User: The target is a DUF4387 domain-containing protein from Dictyoglomus: MRHKLIDLAKVIRTKNSGPFILTIDIIFKDSYVYKRLKEIDYFSKVWWAQVYGINLDDVISVIYFDPVSAVKANIKRRVPSGSPGDTDVYGAQQHAPLLEVEIDV
The starting antibody Fv is: VH: EVQLVQSGAEVKKPGESLKISCKGSGYTFTIPVIAWVRQMPGKGLEWMGMIYMFRGVTRYSPSFQGQVTISADKSITTAYLQWSSLKASDTAMYYCARTKDPTSMRFAYWGQGTLVTVSS VL: DIVMTQTPLSSPVTLGQPASISCRSSQSIADSDGNSYLSWLQQRPGQPPRLLIYKVSNRASGVPDRFSGSGAGTDFTLKISRVEAEDVGVYYCMQVLTTPYTFGGGTKVEIK

Folding the sequences together gives this model.
């Protein structure tokens, strides 16, 4: 069954974890949905690369946090946070690609 | 069932423009990447570049950067490869390829190819 | 750019006998997730390429089990356990770790 990620998530947020790293958190409303998605590694490095349009090796890590039903990705920034090319100094608006993505639960 | 159907063969003269297409059919709830691959007569395969259909982000091989334009129309699930001024050396078979799923970066679907012939 | 080098250039094989194709990358194509992002493609005469193997050893849908892939890091092998007439064609390795994606030069398999 297909859902918008925004309908399954309690929180979707991004932040800069240094000048070259963007951190993205997705916290799920339902721990059962989270577990099913984790079991199949739905949010693989490839998934993140395709959603963000970046190379696979620009996805540094993907971490699942069971106690809070969350998945976290760290991705490499091409333009350091706070530099002239950065249009989002705090990284807060960089979750926009996730607002339209659909997933199959 | 996913299929990629490419536009028909082209015979062109040097200096002419050309836009060829790769139309996908089937369900697209994955976040596909469409790649373009050149095969010159009697030669191997060369990756030209690709487009991430979800966001429209393009990546080019350095050998093709500035030589071609890759674009897409998501509303009709179609990717394009475009030249502003063809050269005789552009004579080749051009394939499009699509990823199957978001977990493996596998180009499982290939178009039938578009033969482009550029001669005086 | 990651250079992919295939050997042999041509592999004439007697029907029913094995074939083995080597592909070497100029640098590691392994990611920190533990996977190497190496695909094998088959191109039969007059046809588009066809995916055989992805991530080194996983057969694509509909690919017979006589095709197998192995390797890690920079050295990879495609094996055909018993060559059939339909296996005639050119085989390419392809790395899909990082752009530009690159192909090996191809190995022609033919029946002698």
């Amino acid at each position: 069954m297909r859902h918008k990620l925004i309908d399954l998530a309690k929180v979707i947020r991004t932040k800069n974890s240094g000048p070259f790293i963007l951190t993205i958190d997705i916290i799920f409303k339902d721990s059962y949905v989270y577990k099913r998605l984790k079991e199949i590694d739905y949010f693989s490095k490839v998934w993140w690369a395709q959603v963000y349009g970046i190379n696979l090796d620009d996805v540094i890590s993907v971490i699942y946090f069971d106690p809070v039903s969350a998945v976290k990705a760290n991705i490499k920034r091409r333009v350091p946070s706070g530099s002239p090319g950065d249009t989002d100094v705090y990284g807060a608006q960089q979750h926009a690609p996730l607002l339209e993505v659909e997933i199959d639960v | 069932e996913v299929q990629l159907v490419q536009s028909g063969a082209e015979v062109k003269k040097p200096g002419e423009s050309l836009k060829i297409s790769c139309k996908g059919s089937g369900y697209t709830f994955t976040i596909p990447v469409i790649a373009w691959v050149r095969q010159m007569p009697g030669k191997g395969l060369e990756w030209m570049g690709m487009i991430y259909m979800f966001r429209g982000v393009t990546r080019y091989s350095p050998s093709f950067q500035g030589q071609v334009t890759i674009s897409a129309d998501k509303s009709i699930t179609t990717a394009y490869l475009q030249w502003s001024s063809l050269k005789a050396s552009d004579t080749a078979m051009y394939y499009c390829a699509r990823t199957k799923d978001p977990t493996s970066m596998r180009f499982a679907y290939w178009g039938q190819g578009t033969l482009v012939t550029v001669s005086s | 750019d990651i250079v992919m080098t295939q050997t042999p250039l041509s592999s004439p094989v007697t029907l029913g006998q094995p074939a083995s194709i080597s592909c070497r990358s100029s640098q590691s194509i392994a990611d920190s997730d533990g996977n190497s992002y190496l695909s094998w493609l088959q191109q039969r005469p007059g046809q588009p390429p066809r995916l055989l193997i992805y991530k080194v050893s996983n057969r694509a849908s509909g690919v017979p089990d006589r095709f197998s892939g192995s390797g890690a890091g920079t050295d990879f092998t495609l094996k055909i356990s018993r060559v059939e007439a339909e296996d005639v064609g050119v085989y390419y390795c392809m790395q899909v770790l990082t752009t530009p994606y690159t192909f090996g030069g191809g190995t022609k398999v033919e029946i002698k």
Where do they meet?

Reply: The modelled site centres on target residues S44 to D57, with P97, E100 and V101 alongside. Antibody residues are marked HC (heavy chain) or LC (light chain) and numbered sequentially along each chain; unmarked residues are the target's. All structures and binding effects here are computed, not measured.

User: What does HC F54->R/LC T98->V do?

Reply: HC F54 lies against V51, P97, E100 and V101, while LC T98 grazes N55 and D57. Computed binding goes down sharply, and the variant has no reliable pose. Putting a charge on a largely nonpolar patch is a plausible cause, though neither mutation is tested alone.

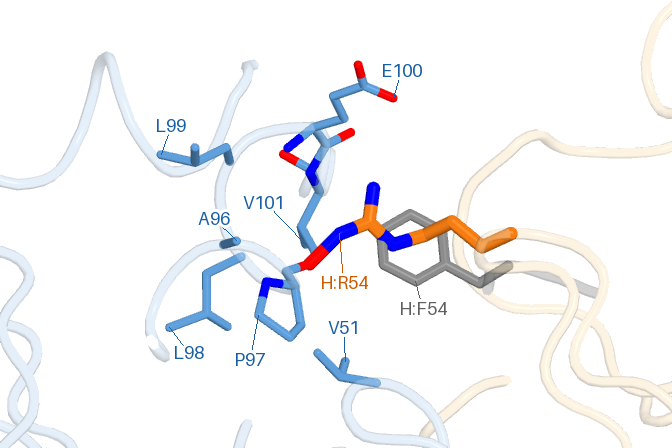
HC F54->R, old side chain gray and new orange, with target residues including V51, P97 and V101 in blue. Here and below, any dashes link polar atoms that lie close in one sampled model; the text follows the consensus of the predictions, so the two can differ.

User: And HC F29->Q/LC L97->A?

Reply: HC F29 only brushes R2, as LC L97 does L56 and D57. The predicted effect is strongly negative, with no dependable placement. Such faint contacts do not explain the loss.

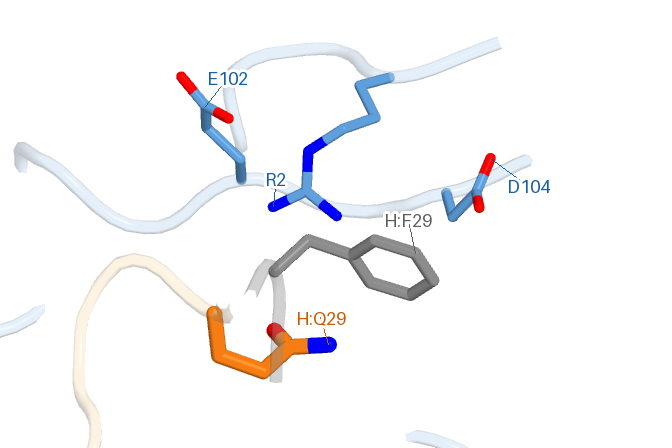
HC F29->Q near R2, E102 and D104.

User: What about HC I31->G/HC R55->D?

Reply: HC I31 rests on W47, Q50 and V51, and HC R55 on Y52 and P97. The variant is far inferior by the score, and its pose is uncertain. Both mutations probably remove useful packing surface.

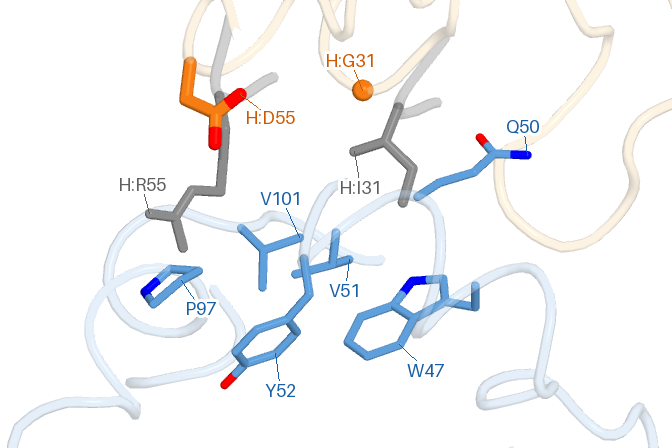
HC I31->G/HC R55->D, overlaid on the reference pose, near Q50, V51 and P97.

User: How does LC Y37->W fare?

Reply: LC Y37 sits against V46 and L56. Computed binding goes up, making this variant the reference. Tryptophan meets the same hydrophobic pair, and its larger ring probably covers them better. Nearby, HC M105 reaches L56, and the K45 salt bridge passes from LC D31 to LC D33.

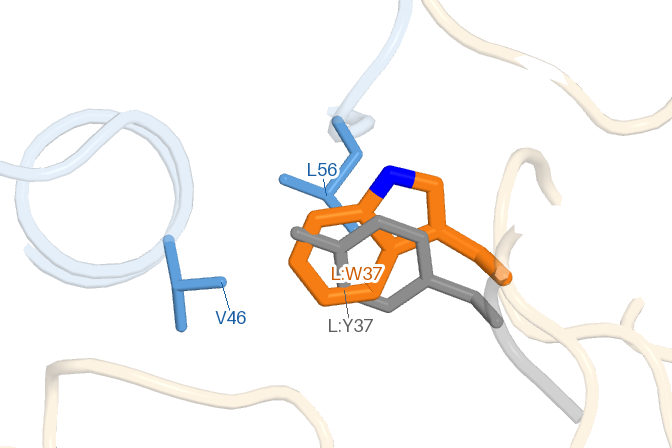
LC Y37->W beside V46 and L56.

User: What happens with HC P32->Y/HC V57->I?

Reply: HC P32 skims Q50, and HC V57 contacts G53. The predicted effect is positive, so both mutations are kept. The new side chains touch the target only lightly, suggesting an indirect benefit: HC I31 trades W47 for V101, and HC T103 reaches Y42.

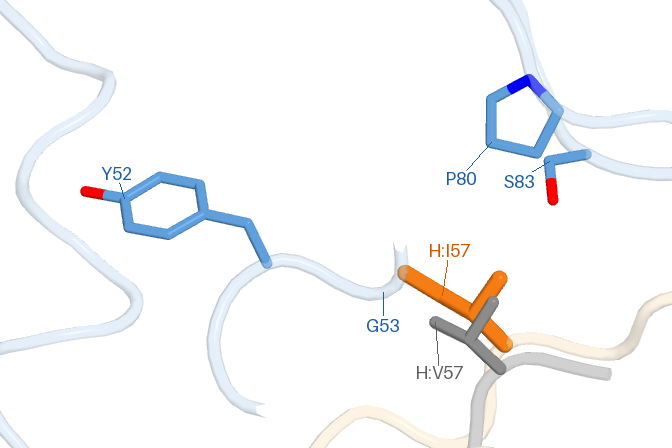
HC V57->I near Y52 and G53.

User: And HC Y32->R/HC Y52->L?

Reply: HC Y32 grazes Q50, while HC Y52 covers Q50 and G53 and hydrogen-bonds to the I54 backbone. This variant is inferior to the reference by the score. Arginine still grazes Q50. Leucine keeps the packing but has no hydroxyl for the hydrogen bond, which may account for the decline.

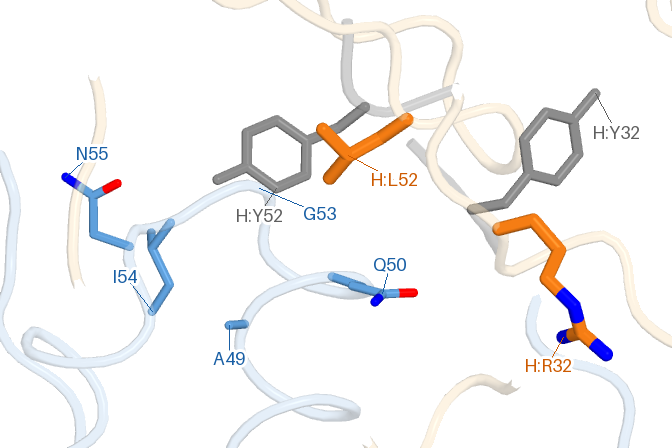
HC Y32->R/HC Y52->L around Q50, G53 and I54.

User: What comes of HC I31->S/HC M105->Y?

Reply: HC I31 contacts Q50, V51 and V101, and HC M105 spans V46 and L56. Computed binding goes down steeply. Serine scarcely reaches the target, and tyrosine retains only V46, so both may weaken hydrophobic contact.

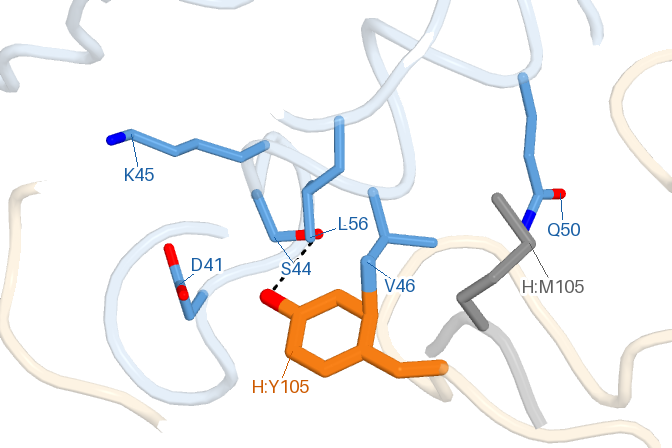
HC M105->Y near V46, Q50 and L56.

User: How about HC I31->A/HC I57->L?

Reply: HC I31 leans on Q50, V51 and V101, whereas HC I57 just brushes Y52 and G53. The predicted effect is strongly negative, and no trustworthy pose emerges. Alanine may be too short for its patch, but leucine could also contribute.

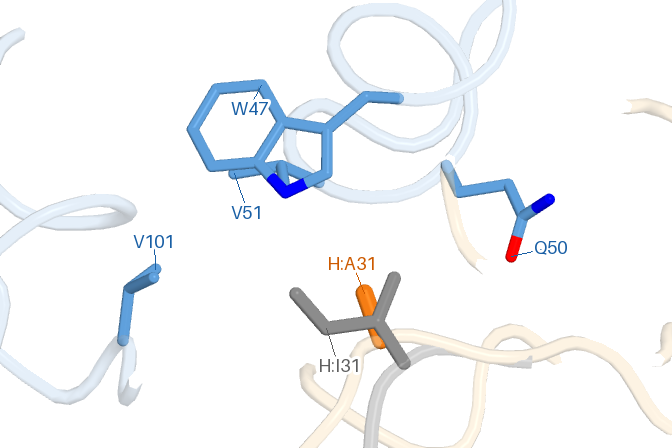
HC I31->A beside W47, Q50, V51 and V101.

User: And HC R59->M/LC T99->Y?

Reply: HC R59 hydrogen-bonds to the G53 backbone and touches P80; LC T99 holds N55 through packing and hydrogen bonds. By the score, the variant is far inferior. Methionine loses the G53 bond, and tyrosine keeps only its backbone bond to N55. Neighbouring LC L97 and LC T98 also lose hydrogen bonds, suggesting a disrupted polar network.

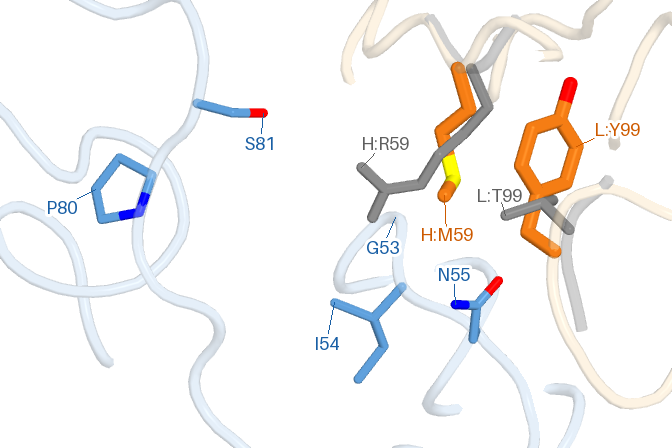
HC R59->M/LC T99->Y near G53, N55 and P80.

User: What does HC I31->P/HC R55->S do?

Reply: HC I31 meets Q50, V51 and V101, and HC R55 lies on P97. Computed binding goes down. Proline exchanges V101 for W47, and serine falls short of P97. Those losses seem to outweigh new HC F29 contacts with E102, I103 and D104.

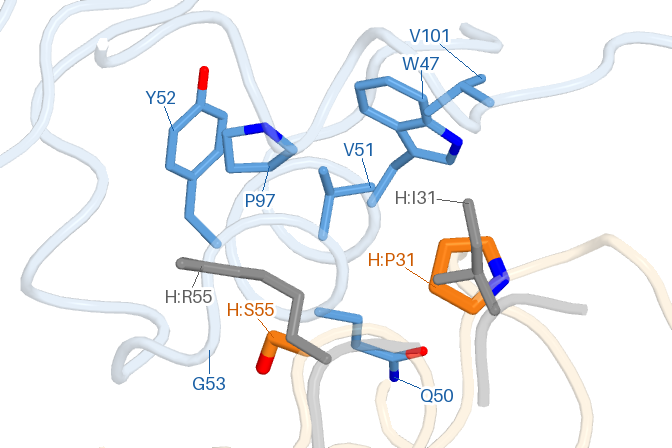
HC I31->P/HC R55->S among W47, V51, P97 and V101.

User: What about HC F29->S/HC R106->E?

Reply: HC F29 brushes R2, and HC R106 has no lasting target contact. The variant is superior by the score and becomes the reference. Neither new residue steadily engages the target, but HC T99 and the HC D101 backbone gain hydrogen bonds to Q50. The loops may settle more favorably, although some packing on V101 and W47 is lost.

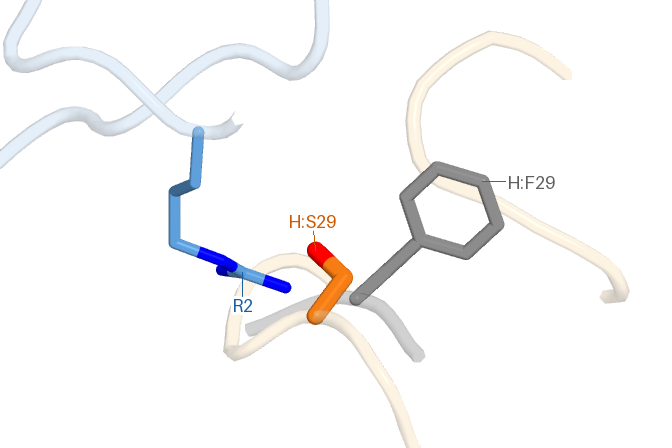
HC F29->S near R2.

User: And HC T103->L/HC M105->I?

Reply: HC T103 rests on W47, and HC M105 on V46 and L56. Computed binding is essentially unchanged, so the reference stays. Leucine adds Y42, while isoleucine misses L56 and HC T99 loses its Q50 bond; the gain and losses may cancel.

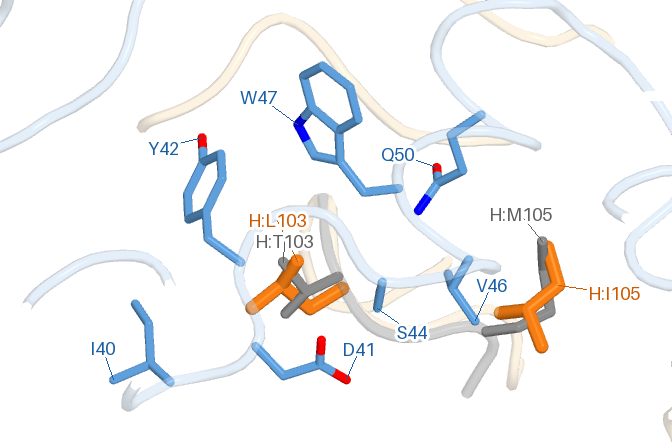
HC T103->L/HC M105->I near Y42, V46 and W47.

User: How does HC T99->H/LC T99->Y fare?

Reply: HC T99 hydrogen-bonds to Q50, and LC T99 to N55. The predicted effect is heavily negative. Histidine still bonds to Q50, but tyrosine again keeps only the backbone bond to N55, and HC Y52 loses hold of I54. Both variants with LC T99->Y suffer badly, hinting that threonine fits better, though neither isolates it.

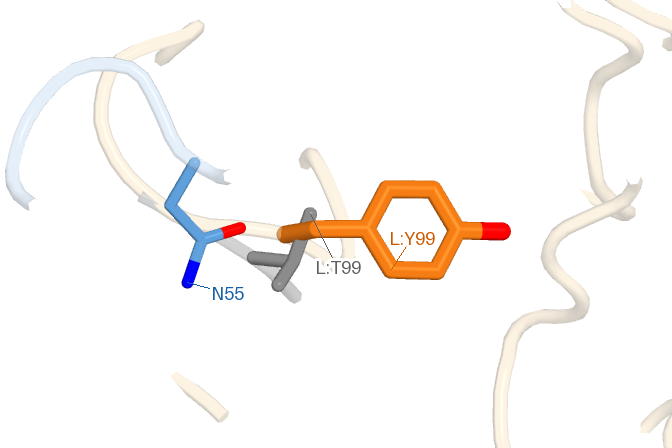
LC T99->Y beside N55.

User: What happens with HC Y32->T/HC V33->I?

Reply: HC Y32 skims Q50, and HC V33 presses against it. Computed binding goes up, and both mutations join the reference. Threonine remains peripheral, while isoleucine keeps the packing and adds a backbone hydrogen bond to Q50. HC R55 also regains Y52, so the pair may seat the loops better.

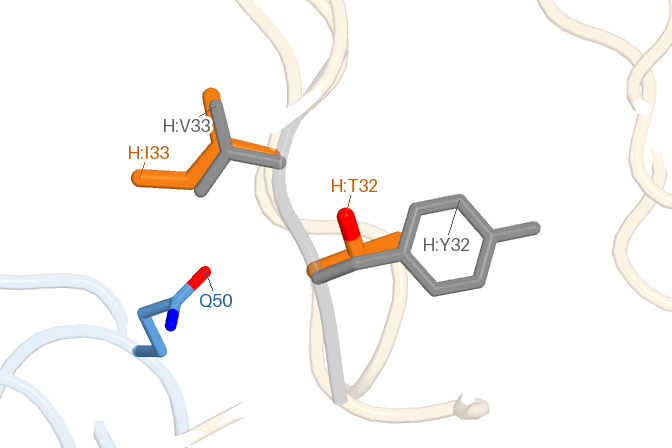
HC Y32->T/HC V33->I beside Q50.

User: And LC W37->L?

Reply: LC W37 covers V46 and L56. This single mutation is far inferior by the score. Leucine reaches only L56, which HC M105 no longer contacts. With tryptophan also ahead of tyrosine, this patch appears to favor a broad aromatic ring.

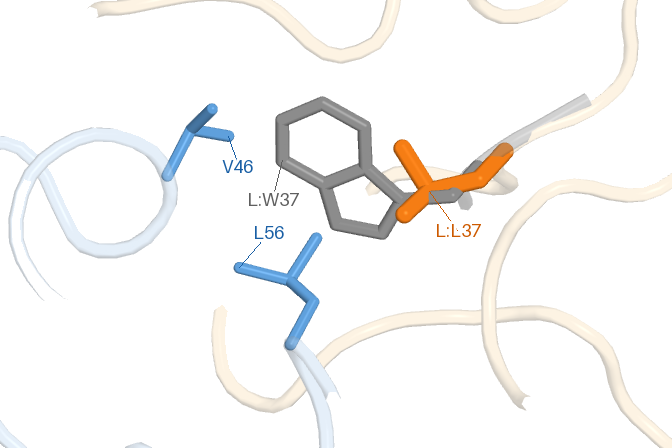
LC W37->L beside V46 and L56.

User: What about HC M105->W/LC D33->Q?

Reply: HC M105 lies across V46 and L56, and LC D33 forms a salt bridge with K45. Computed binding goes down a long way. Tryptophan adds A49 and Q50, but backbone hydrogen bonds from HC I33, HC P102 and HC T103 disappear. Glutamine touches K45 without pairing its charge. Crowding and the lost salt bridge could each matter.

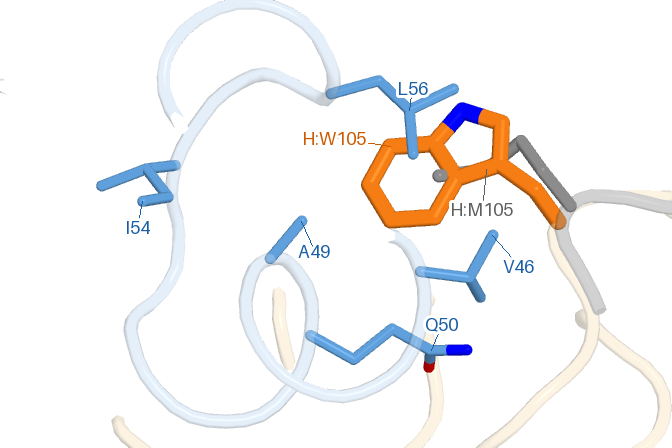
HC M105->W among V46, A49, Q50 and L56.

User: And HC I31->M/LC L97->H?

Reply: HC I31 contacts Q50, V51 and V101; LC L97 touches D57 and shares a backbone hydrogen bond with L56. The predicted effect is large and negative. Methionine swaps V101 for W47, and histidine loses the L56 bond, so either may unsettle its loop.

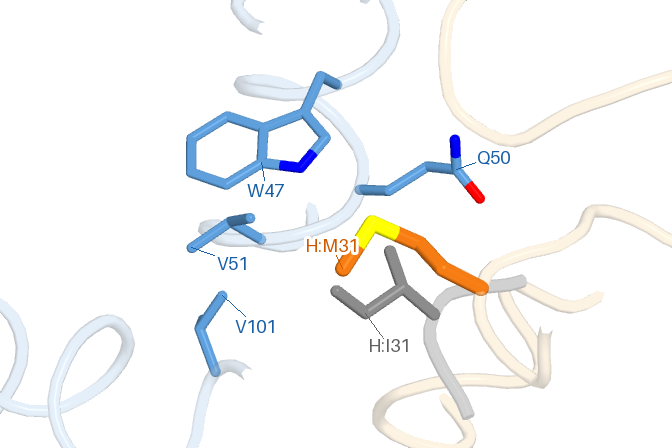
HC I31->M near W47, Q50, V51 and V101.

User: Which design is best overall?

Reply: The reference carrying HC F29->S/HC P32->T/HC V33->I/HC V57->I/HC R106->E/LC Y37->W is far superior to the start by the score, with a confidently predicted interface. Its sequence is: VH: EVQLVQSGAEVKKPGESLKISCKGSGYTSTITIIAWVRQMPGKGLEWMGMIYMFRGITRYSPSFQGQVTISADKSITTAYLQWSSLKASDTAMYYCARTKDPTSMEFAYWGQGTLVTVSS VL: DIVMTQTPLSSPVTLGQPASISCRSSQSIADSDGNSWLSWLQQRPGQPPRLLIYKVSNRASGVPDRFSGSGAGTDFTLKISRVEAEDVGVYYCMQVLTTPYTFGGGTKVEIK

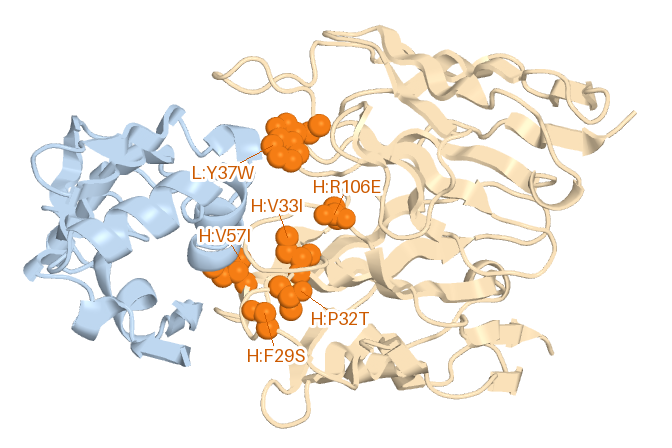
The final complex, target pale blue and binder pale orange, with side chains changed from the start as orange spheres.

User: What does this target want from a binder?

Reply: The predictions favor well-fitted hydrophobic cover on two patches. V46 and L56 take a large aromatic at LC 37 beside a flexible methionine at HC 105. The patch around V51, P97 and V101 takes branched HC I31, aromatic HC F54 and long HC R55.

Polar contacts complete the site. Q50 bonds with HC T99 and nearby backbone, including HC I33, while N55 pairs with the small hydroxyl side chains of LC T98 and LC T99. HC Y52 and HC R59 bond to the target backbone, and acidic LC D33 meets K45.

The predictions argue against replacing HC I31, shortening HC R55 or LC W37, putting bulky rings at HC 105 or LC 99, and removing those polar partners. Apart from LC 37, these preferences come from paired mutations and modelled contacts, so each position's own share remains uncertain.